# Mutational analysis of a minibinder against a Rhodospirillales ribbon-helix-helix protein

The target is a ribbon-helix-helix domain-containing protein from Rhodospirillales. Its site is mostly helical, with hydrophobic side chains lying among charged ones.

Target sequence: MSGHAGQVMQIRNVKINGRRTSIRLEPTLWDAIEDICRREGLGLDDLCNRVAAERPASNFTSSLRCWVVDYYRGTLAAA

Starting binder, 92 residues: MSDIKKIIKFFLGENPDEEEVAEVEKIYEKIVKNNPGLSPKRQENIGKILTLIVLQYRYDSKENGGGDNLEALEALLEEAAAEILALLEEES

Modelled complex:
């Protein structure tokens, strides 16, 4: 049996394109998103709208997760 | 050297899986050793990328109902390491 059964998911509501959307993610991924918001000077809604615009896909949560990884990868190029 | 343990704790939580930590540290040290001129900020961001890959691995494992597969995680981290090294060479 696994000793790390995964984190309890946290749900947060955001407003994307004028619609209320529920997003379910791990707490540590929320911490990464908050870190990015702090770095960029963005609110959570603003970040999510940017993700939706840059990665228009049917599964927003999946788009958001990919966007976060790509954000940090991009910081390597920016030096 | 960057404090990879702080980065792991921040992204993977207070009680991270020791095997996952060991894999991240192994790959992180490999990247840093091969790139001794890396700034502290770039080292920090590399650590963040690796830990986010662990989070995605956990998510995918949970979604598929599979058990832990450390070999699969190692393969994902090795693939990420190759991509990071290529990005660093492109910038140098």
């Amino acid at each position: 049996m696994s000793g790390h059964a995964g984190q309890v998911m946290q749900i947060r509501n955001v407003k994307i394109n004028g619609r209320r959307t529920s997003i379910r993610l791990e707490p540590t991924l929320w911490d990464a998103i908050e870190d990015i918001c702090r770095r960029e000077g963005l609110g959570l809604d603003d970040l999510c709208n940017r993700v939706a615009a840059e990665r228009p896909a049917s599964n927003f949560t999946s788009s958001l997760r990919c966007w976060v990884v790509d954000y940090y990868r991009g910081t390597l190029a920016a030096a | 050297m960057s404090d990879i343990k702080k980065i792991i704790k921040f992204f993977l939580g207070e009680n991270p899986d020791e095997e996952e930590v060991a894999e991240v540290e192994k790959i992180y040290e490999k990247i840093v050793k091969n790139n001794p001129g890396l700034s502290p900020k770039r080292q920090e961001n590399i650590g963040k990328i690796l830990t986010l890959i662990v989070l995605q691995y956990r998510y995918d494992s949970k979604e598929n109902g599979g058990g832990d597969n450390l070999e699969a995680l190692e393969a994902l981290l090795e693939e990420a390491a190759a991509e990071i090294l290529a990005l660093l060479e492109e910038e140098s």

All structures and binding effects described here are computed, not measured in the laboratory. Mutations always refer to the binder, and each variant is built on and compared with the template, the best design so far.

## 1. E20D+L55M

Binder Glu20 has no steady target contact, while Leu55, in helix 3, packs against target Thr28. In silico, affinity declines relative to the template. The variant cannot be placed confidently, so its contacts are unknown. Flexible methionine may fit less snugly than leucine.

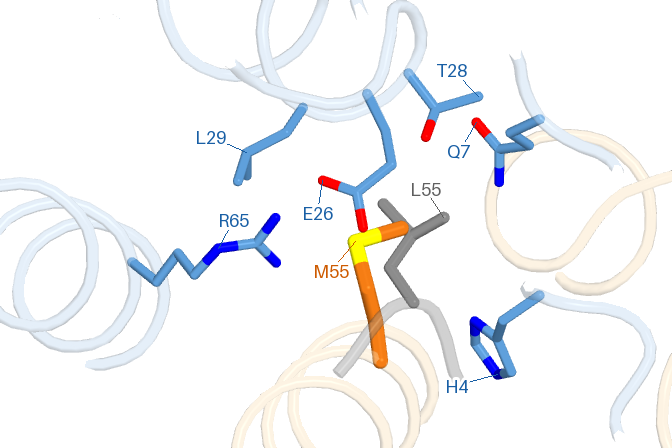
L55M near target Glu26, Thr28 and Leu29, with the old side chain gray, the new one orange and target residues blue. Each close-up shows one of several predicted models, with close polar atoms joined by dashes; some don't hold up in repeat predictions, and the text doesn't count them.

## 2. Y59I+E83D

Binder Tyr59 rests on target Arg65, and Glu83, in helix 4, forms a salt bridge with target Arg73. Our model estimates that the pair diminishes binding. No reliable pose emerges. Isoleucine lacks a ring to lay against arginine, and aspartate may be too short for the bridge.

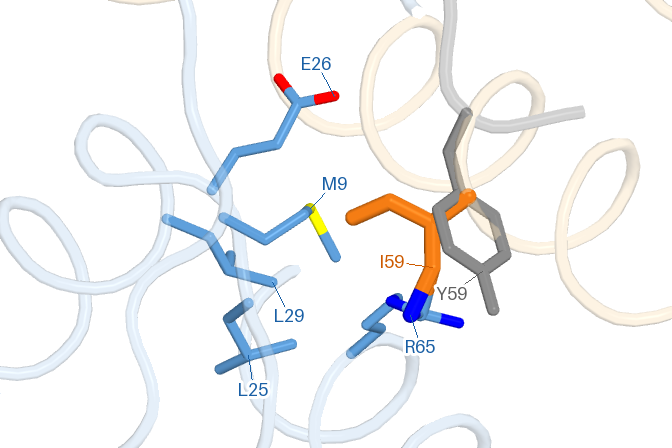
Y59I near target Met9, Leu29 and Arg65.

## 3. I46T+L55A

Binder Ile46 contacts target Leu76, and Leu55 contacts target Thr28. With these substitutions, predicted affinity falls. The binding geometry is uncertain, but both mutations remove hydrophobic surface from helix 3, a plausible cost.

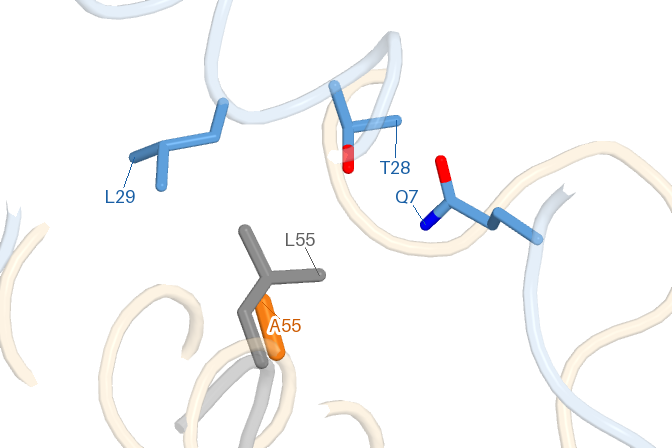
L55A, overlaid on the template's pose, near target Gln7, Thr28 and Leu29.

## 4. E83I+E91K

Binder Glu83 pairs with target Arg73, whereas Glu91 only grazes target Ala77. Following these mutations, the binder is expected to bind less tightly. Its placement is unresolved. Isoleucine cannot form the salt bridge, and the added positive charge may suit this arginine-bearing surface poorly.

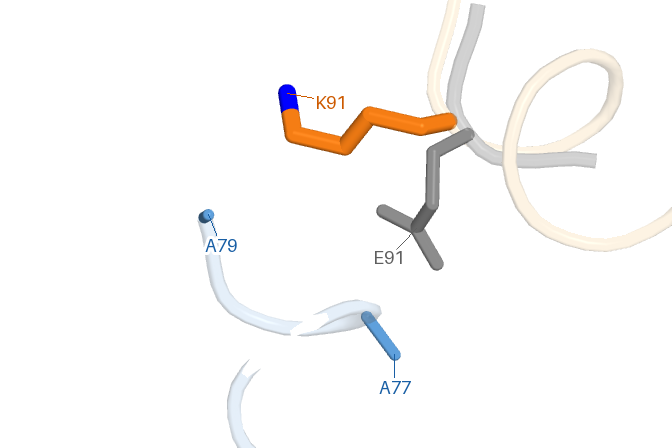
E91K near target Ala77 and Ala79.

## 5. K48F+E83Y

Binder Lys48 bridges to target Asp35 and packs on Tyr72, close to the like-charged Arg39. Binder Glu83 bridges to target Arg73. Given aromatic residues at both positions, the model expects diminished binding. It finds no dependable pose, perhaps because neither salt bridge can form.

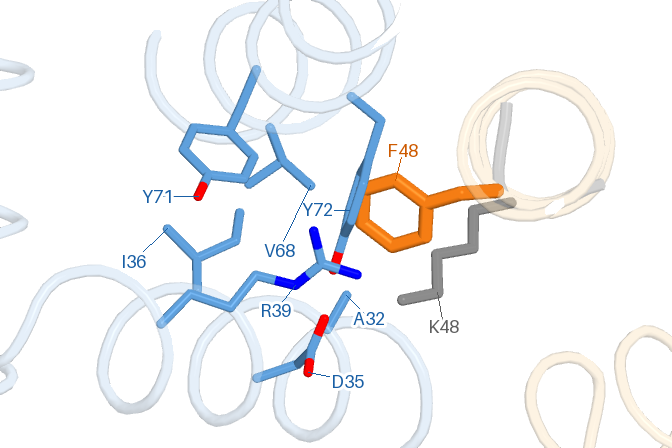
K48F, overlaid on the template's pose, near target Asp35, Arg39 and Tyr72.

## 6. N45H+E83L

Binder Asn45 hydrogen-bonds to target Thr75, and Glu83 pairs with target Arg73. Set against the template, this variant is a weaker predicted binder, with no trustworthy pose. Every replacement of Glu83 has accompanied a decline, suggesting that its charge and reach matter, although it is never mutated alone.

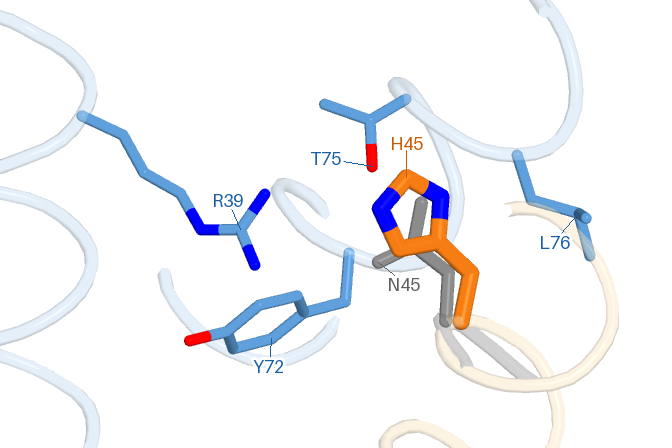
N45H near target Tyr72, Thr75 and Leu76.

## 7. F11V+L52A

Binder Phe11 makes a backbone hydrogen bond to target Thr28, and Leu52 sits against target Val69 and Tyr72. Computed affinity drops below the template's. The complex is poorly defined, but alanine would plausibly leave a hydrophobic patch unfilled.

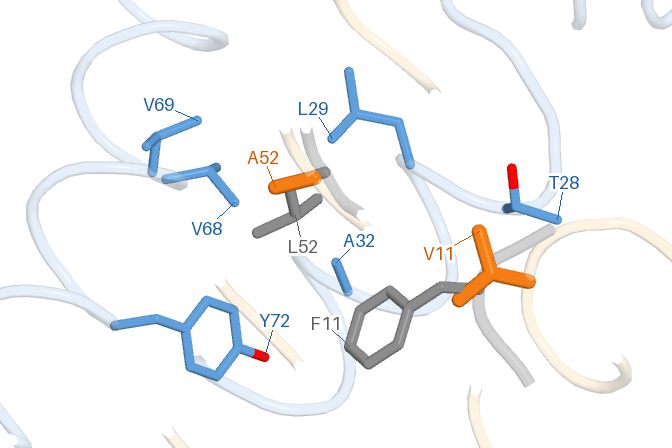
F11V+L52A, overlaid on the template's pose, near target Thr28, Val69 and Tyr72.

## 8. K41E+D68A

Binder Lys41 lies near the like-charged target Arg39, while the binder's loop residue Asp68 has no steady contact. Our model estimates that the pair boosts binding, and it becomes the template. Glu41 only brushes Arg39, Ala68 remains unengaged, and binder Arg42 gains packing on target Leu76. Relief of repulsion is a likely explanation, though neither mutation is isolated.

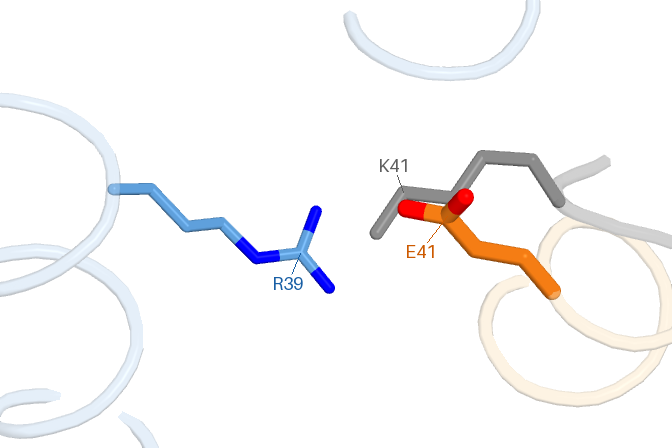
K41E near target Arg39.

## 9. N45L

In the new template, binder Asn45 hydrogen-bonds to target Arg39 and Thr75. With leucine here, predicted affinity rises, and the mutation is kept. Leu45 packs against target Tyr72, Thr75 and Leu76. Binder Arg42 gains packing and a backbone hydrogen bond at target Ala79, while Leu52 loses target Val69. Covering this largely nonpolar patch appears to be worth more than asparagine's hydrogen bonds.

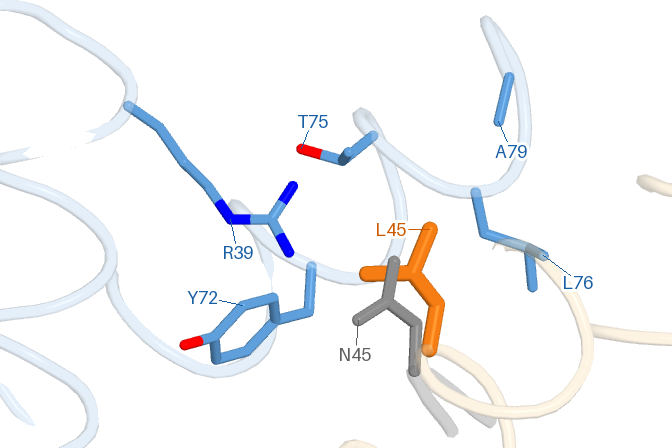
N45L near target Tyr72, Thr75 and Leu76.

## 10. R42Y+I49D+L88M

Binder Arg42 packs on target Leu76 and Ala79 and hydrogen-bonds to their backbones. Ile49 contacts target Tyr72, Arg73 and Leu76, and Leu88 also meets Leu76. Following these mutations, the binder is predicted to bind far less tightly. No credible pose remains. Burying aspartate in a hydrophobic contact is probably costly, though the other changes may contribute.

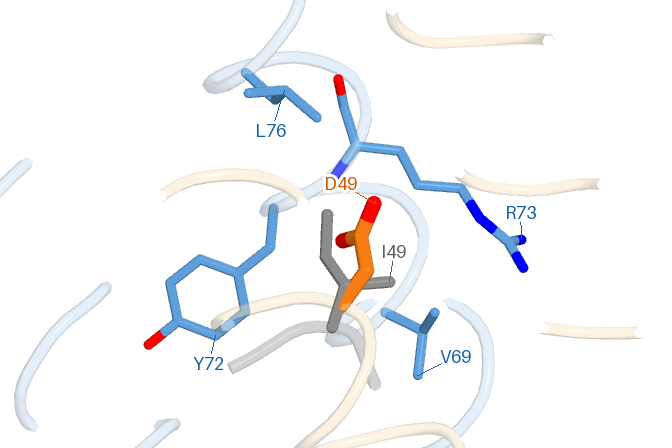
I49D, overlaid on the template's pose, near target Tyr72, Arg73 and Leu76.

## 11. R42L+L55N

Binder Arg42 holds target Leu76 and Ala79, and Leu55 now leans on target Glu26. Given these changes, the model expects greatly diminished binding. Leu42 hardly reaches its former partners, and Asn55 only skims target Glu26, Thr28 and Arg65. Binder Leu45 loses target Leu76, although Glu91 picks up Ala79. Loosening both ends of helix 3 probably explains the drop.

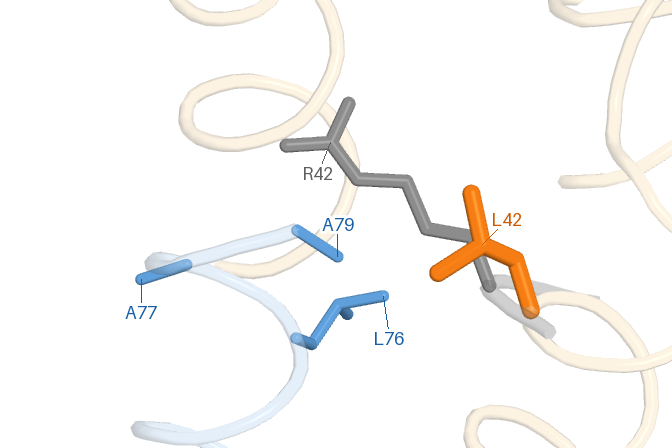
R42L near target Leu76, Ala77 and Ala79.

## 12. F11G+D17S+L87I

Binder Phe11 now scarcely meets target Thr28, Asp17 has no steady contact, and Leu87 packs on target Ala77. This variant is a stronger predicted binder and replaces the template. Gly11 makes a backbone hydrogen bond to Thr28, Ser17 grazes target Ala5, and Ile87 covers target Arg73, Leu76 and Ala77. Binder Leu52 gains target Leu29 and Val69, while Leu55 leaves Glu26. Broader packing may be responsible, but credit cannot be divided.

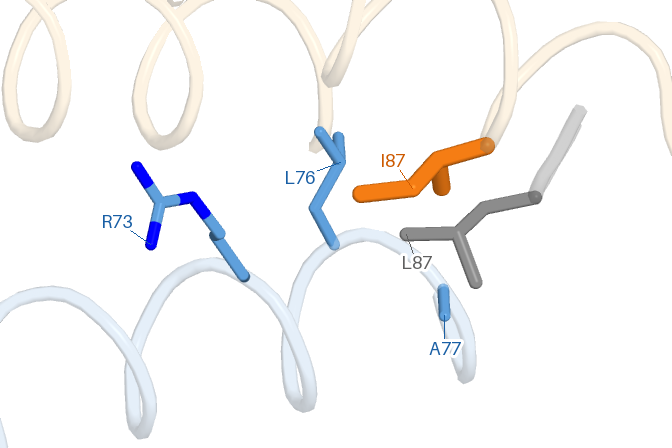
L87I near target Arg73, Leu76 and Ala77.

## 13. R42Y+L45I+Q56G

Binder Arg42 grips target Leu76 and Ala79, Leu45 covers target Tyr72, Thr75 and Leu76, and Gln56 lightly touches target Arg65. In silico, affinity declines. Tyr42 and Ile45 keep the packing partners, Gly56 stays marginal, and binder Lys48 regains its bridge to target Asp35. However, Arg42's hydrogen bonds are gone, and glycine may destabilize helix 3.

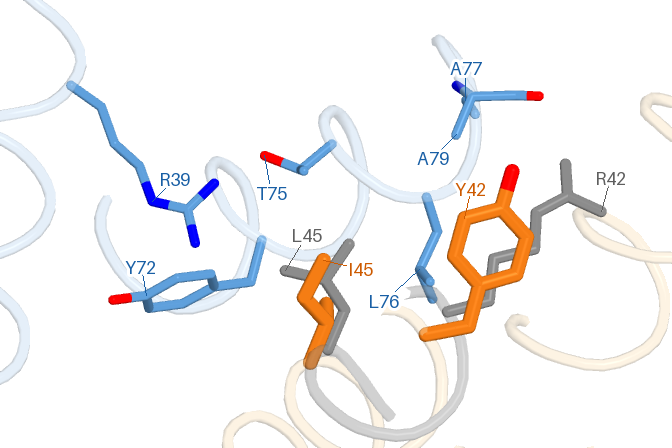
L45I+R42Y near target Tyr72, Thr75, Leu76 and Ala79.

## 14. N15Y

Binder Asn15, in a loop, brushes target Ala5 and Gly6. Our model estimates that tyrosine leaves binding essentially unchanged, so the template stands. Tyr15 finds no steady partner, suggesting that this position contributes little. Binder Gln56 gains a hydrogen bond to target Arg65, while Arg42 loses one to target Leu76.

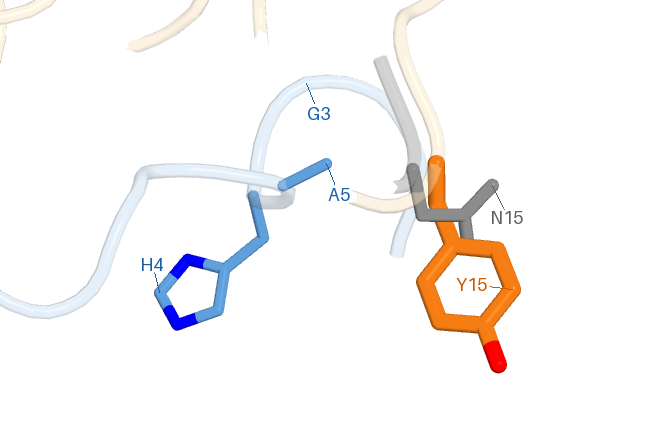
N15Y near target Gly3, His4 and Ala5.

## 15. D3P+E91S

Neither binder Asp3, early in helix 1, nor Glu91 steadily contacts the target. With this pair, predicted affinity rises sharply, and both mutations are retained. Pro3 makes no steady contact, but Ser91 hydrogen-bonds to the backbone of target Ala77. Binder Lys48, Leu55 and Gln56 engage target Asp35, Glu26 and Arg65, respectively. Binder Gly11 and Arg42 lose hydrogen bonds to target Thr28 and Leu76, and Leu52 loses target Leu29. Serine's small hydroxyl side chain may suit the exposed backbone, but these exchanges do not fully explain so large a gain.

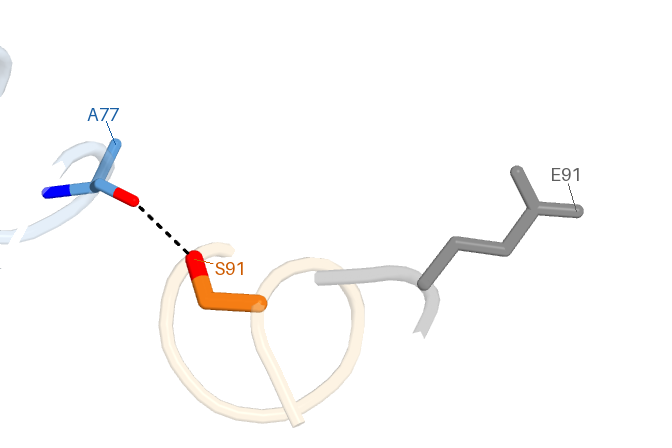
E91S near target Ala77, with the old binder overlaid on the new pose.

## 16. S17F+I46V

Binder Ser17 now lacks a steady contact, and Ile46 packs on target Leu76. Following these mutations, the binder is expected to bind less tightly, and the template is kept. Phe17 finds no partner, and Val46 still meets Leu76. The pose shifts, reversing the contact exchanges of binder residues 11, 42, 48, 52, 55 and 56 in variant 15. Valine's smaller bulk may reseat helix 3.

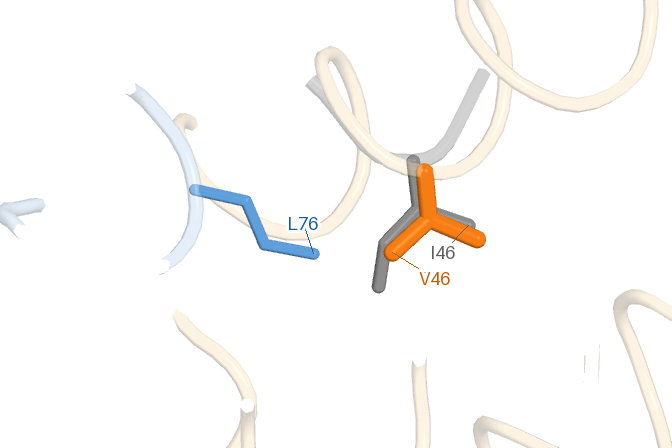
I46V near target Leu76.

## The best design and what the target favors

Variant 15 is the best overall, carrying D3P+F11G+D17S+K41E+N45L+D68A+L87I+E91S. Its modelled interface is confident, and its predicted binding is far better than the starting binder's.

Final sequence: MSPIKKIIKFGLGENPSEEEVAEVEKIYEKIVKNNPGLSPERQELIGKILTLIVLQYRYDSKENGGGANLEALEALLEEAAAEILAILEESS

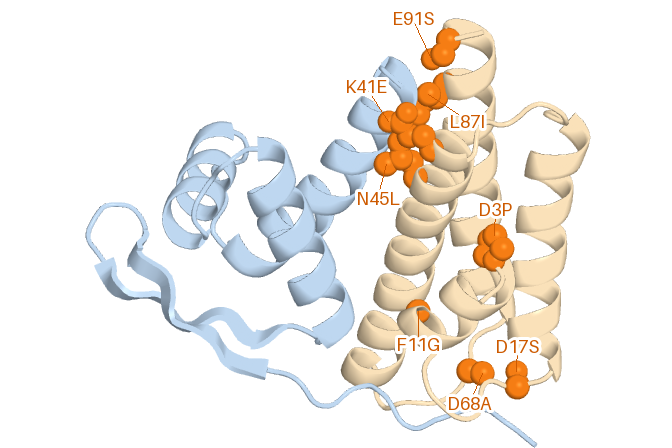
The final complex, with the target pale blue, the binder pale orange and side chains that differ from the start as orange spheres.

The predictions favor aliphatic packing from helices 3 and 4. Binder Leu45, Ile46, Ile49, Ile84, Ile87 and Leu88 surround target Leu76, while Leu52 covers target Ala32, Val68, Val69 and Tyr72. Binder Leu55 meets target Thr28 and Leu29, and Tyr59 lays its ring against target Met9 and Arg65.

Around this core, the model favors matched polar groups: binder Lys48 for target Asp35, Glu83 for Arg73, Gln56 for Arg65, and Arg42 and Ser91 for the backbones of Ala79 and Ala77. It disfavors variants that shrink the core side chains or make them polar, replace Arg42 or Glu83, or keep a positive charge at binder position 41. Most of these preferences are inferred from combined mutations, and leucine at position 45 is the only improvement shown in isolation.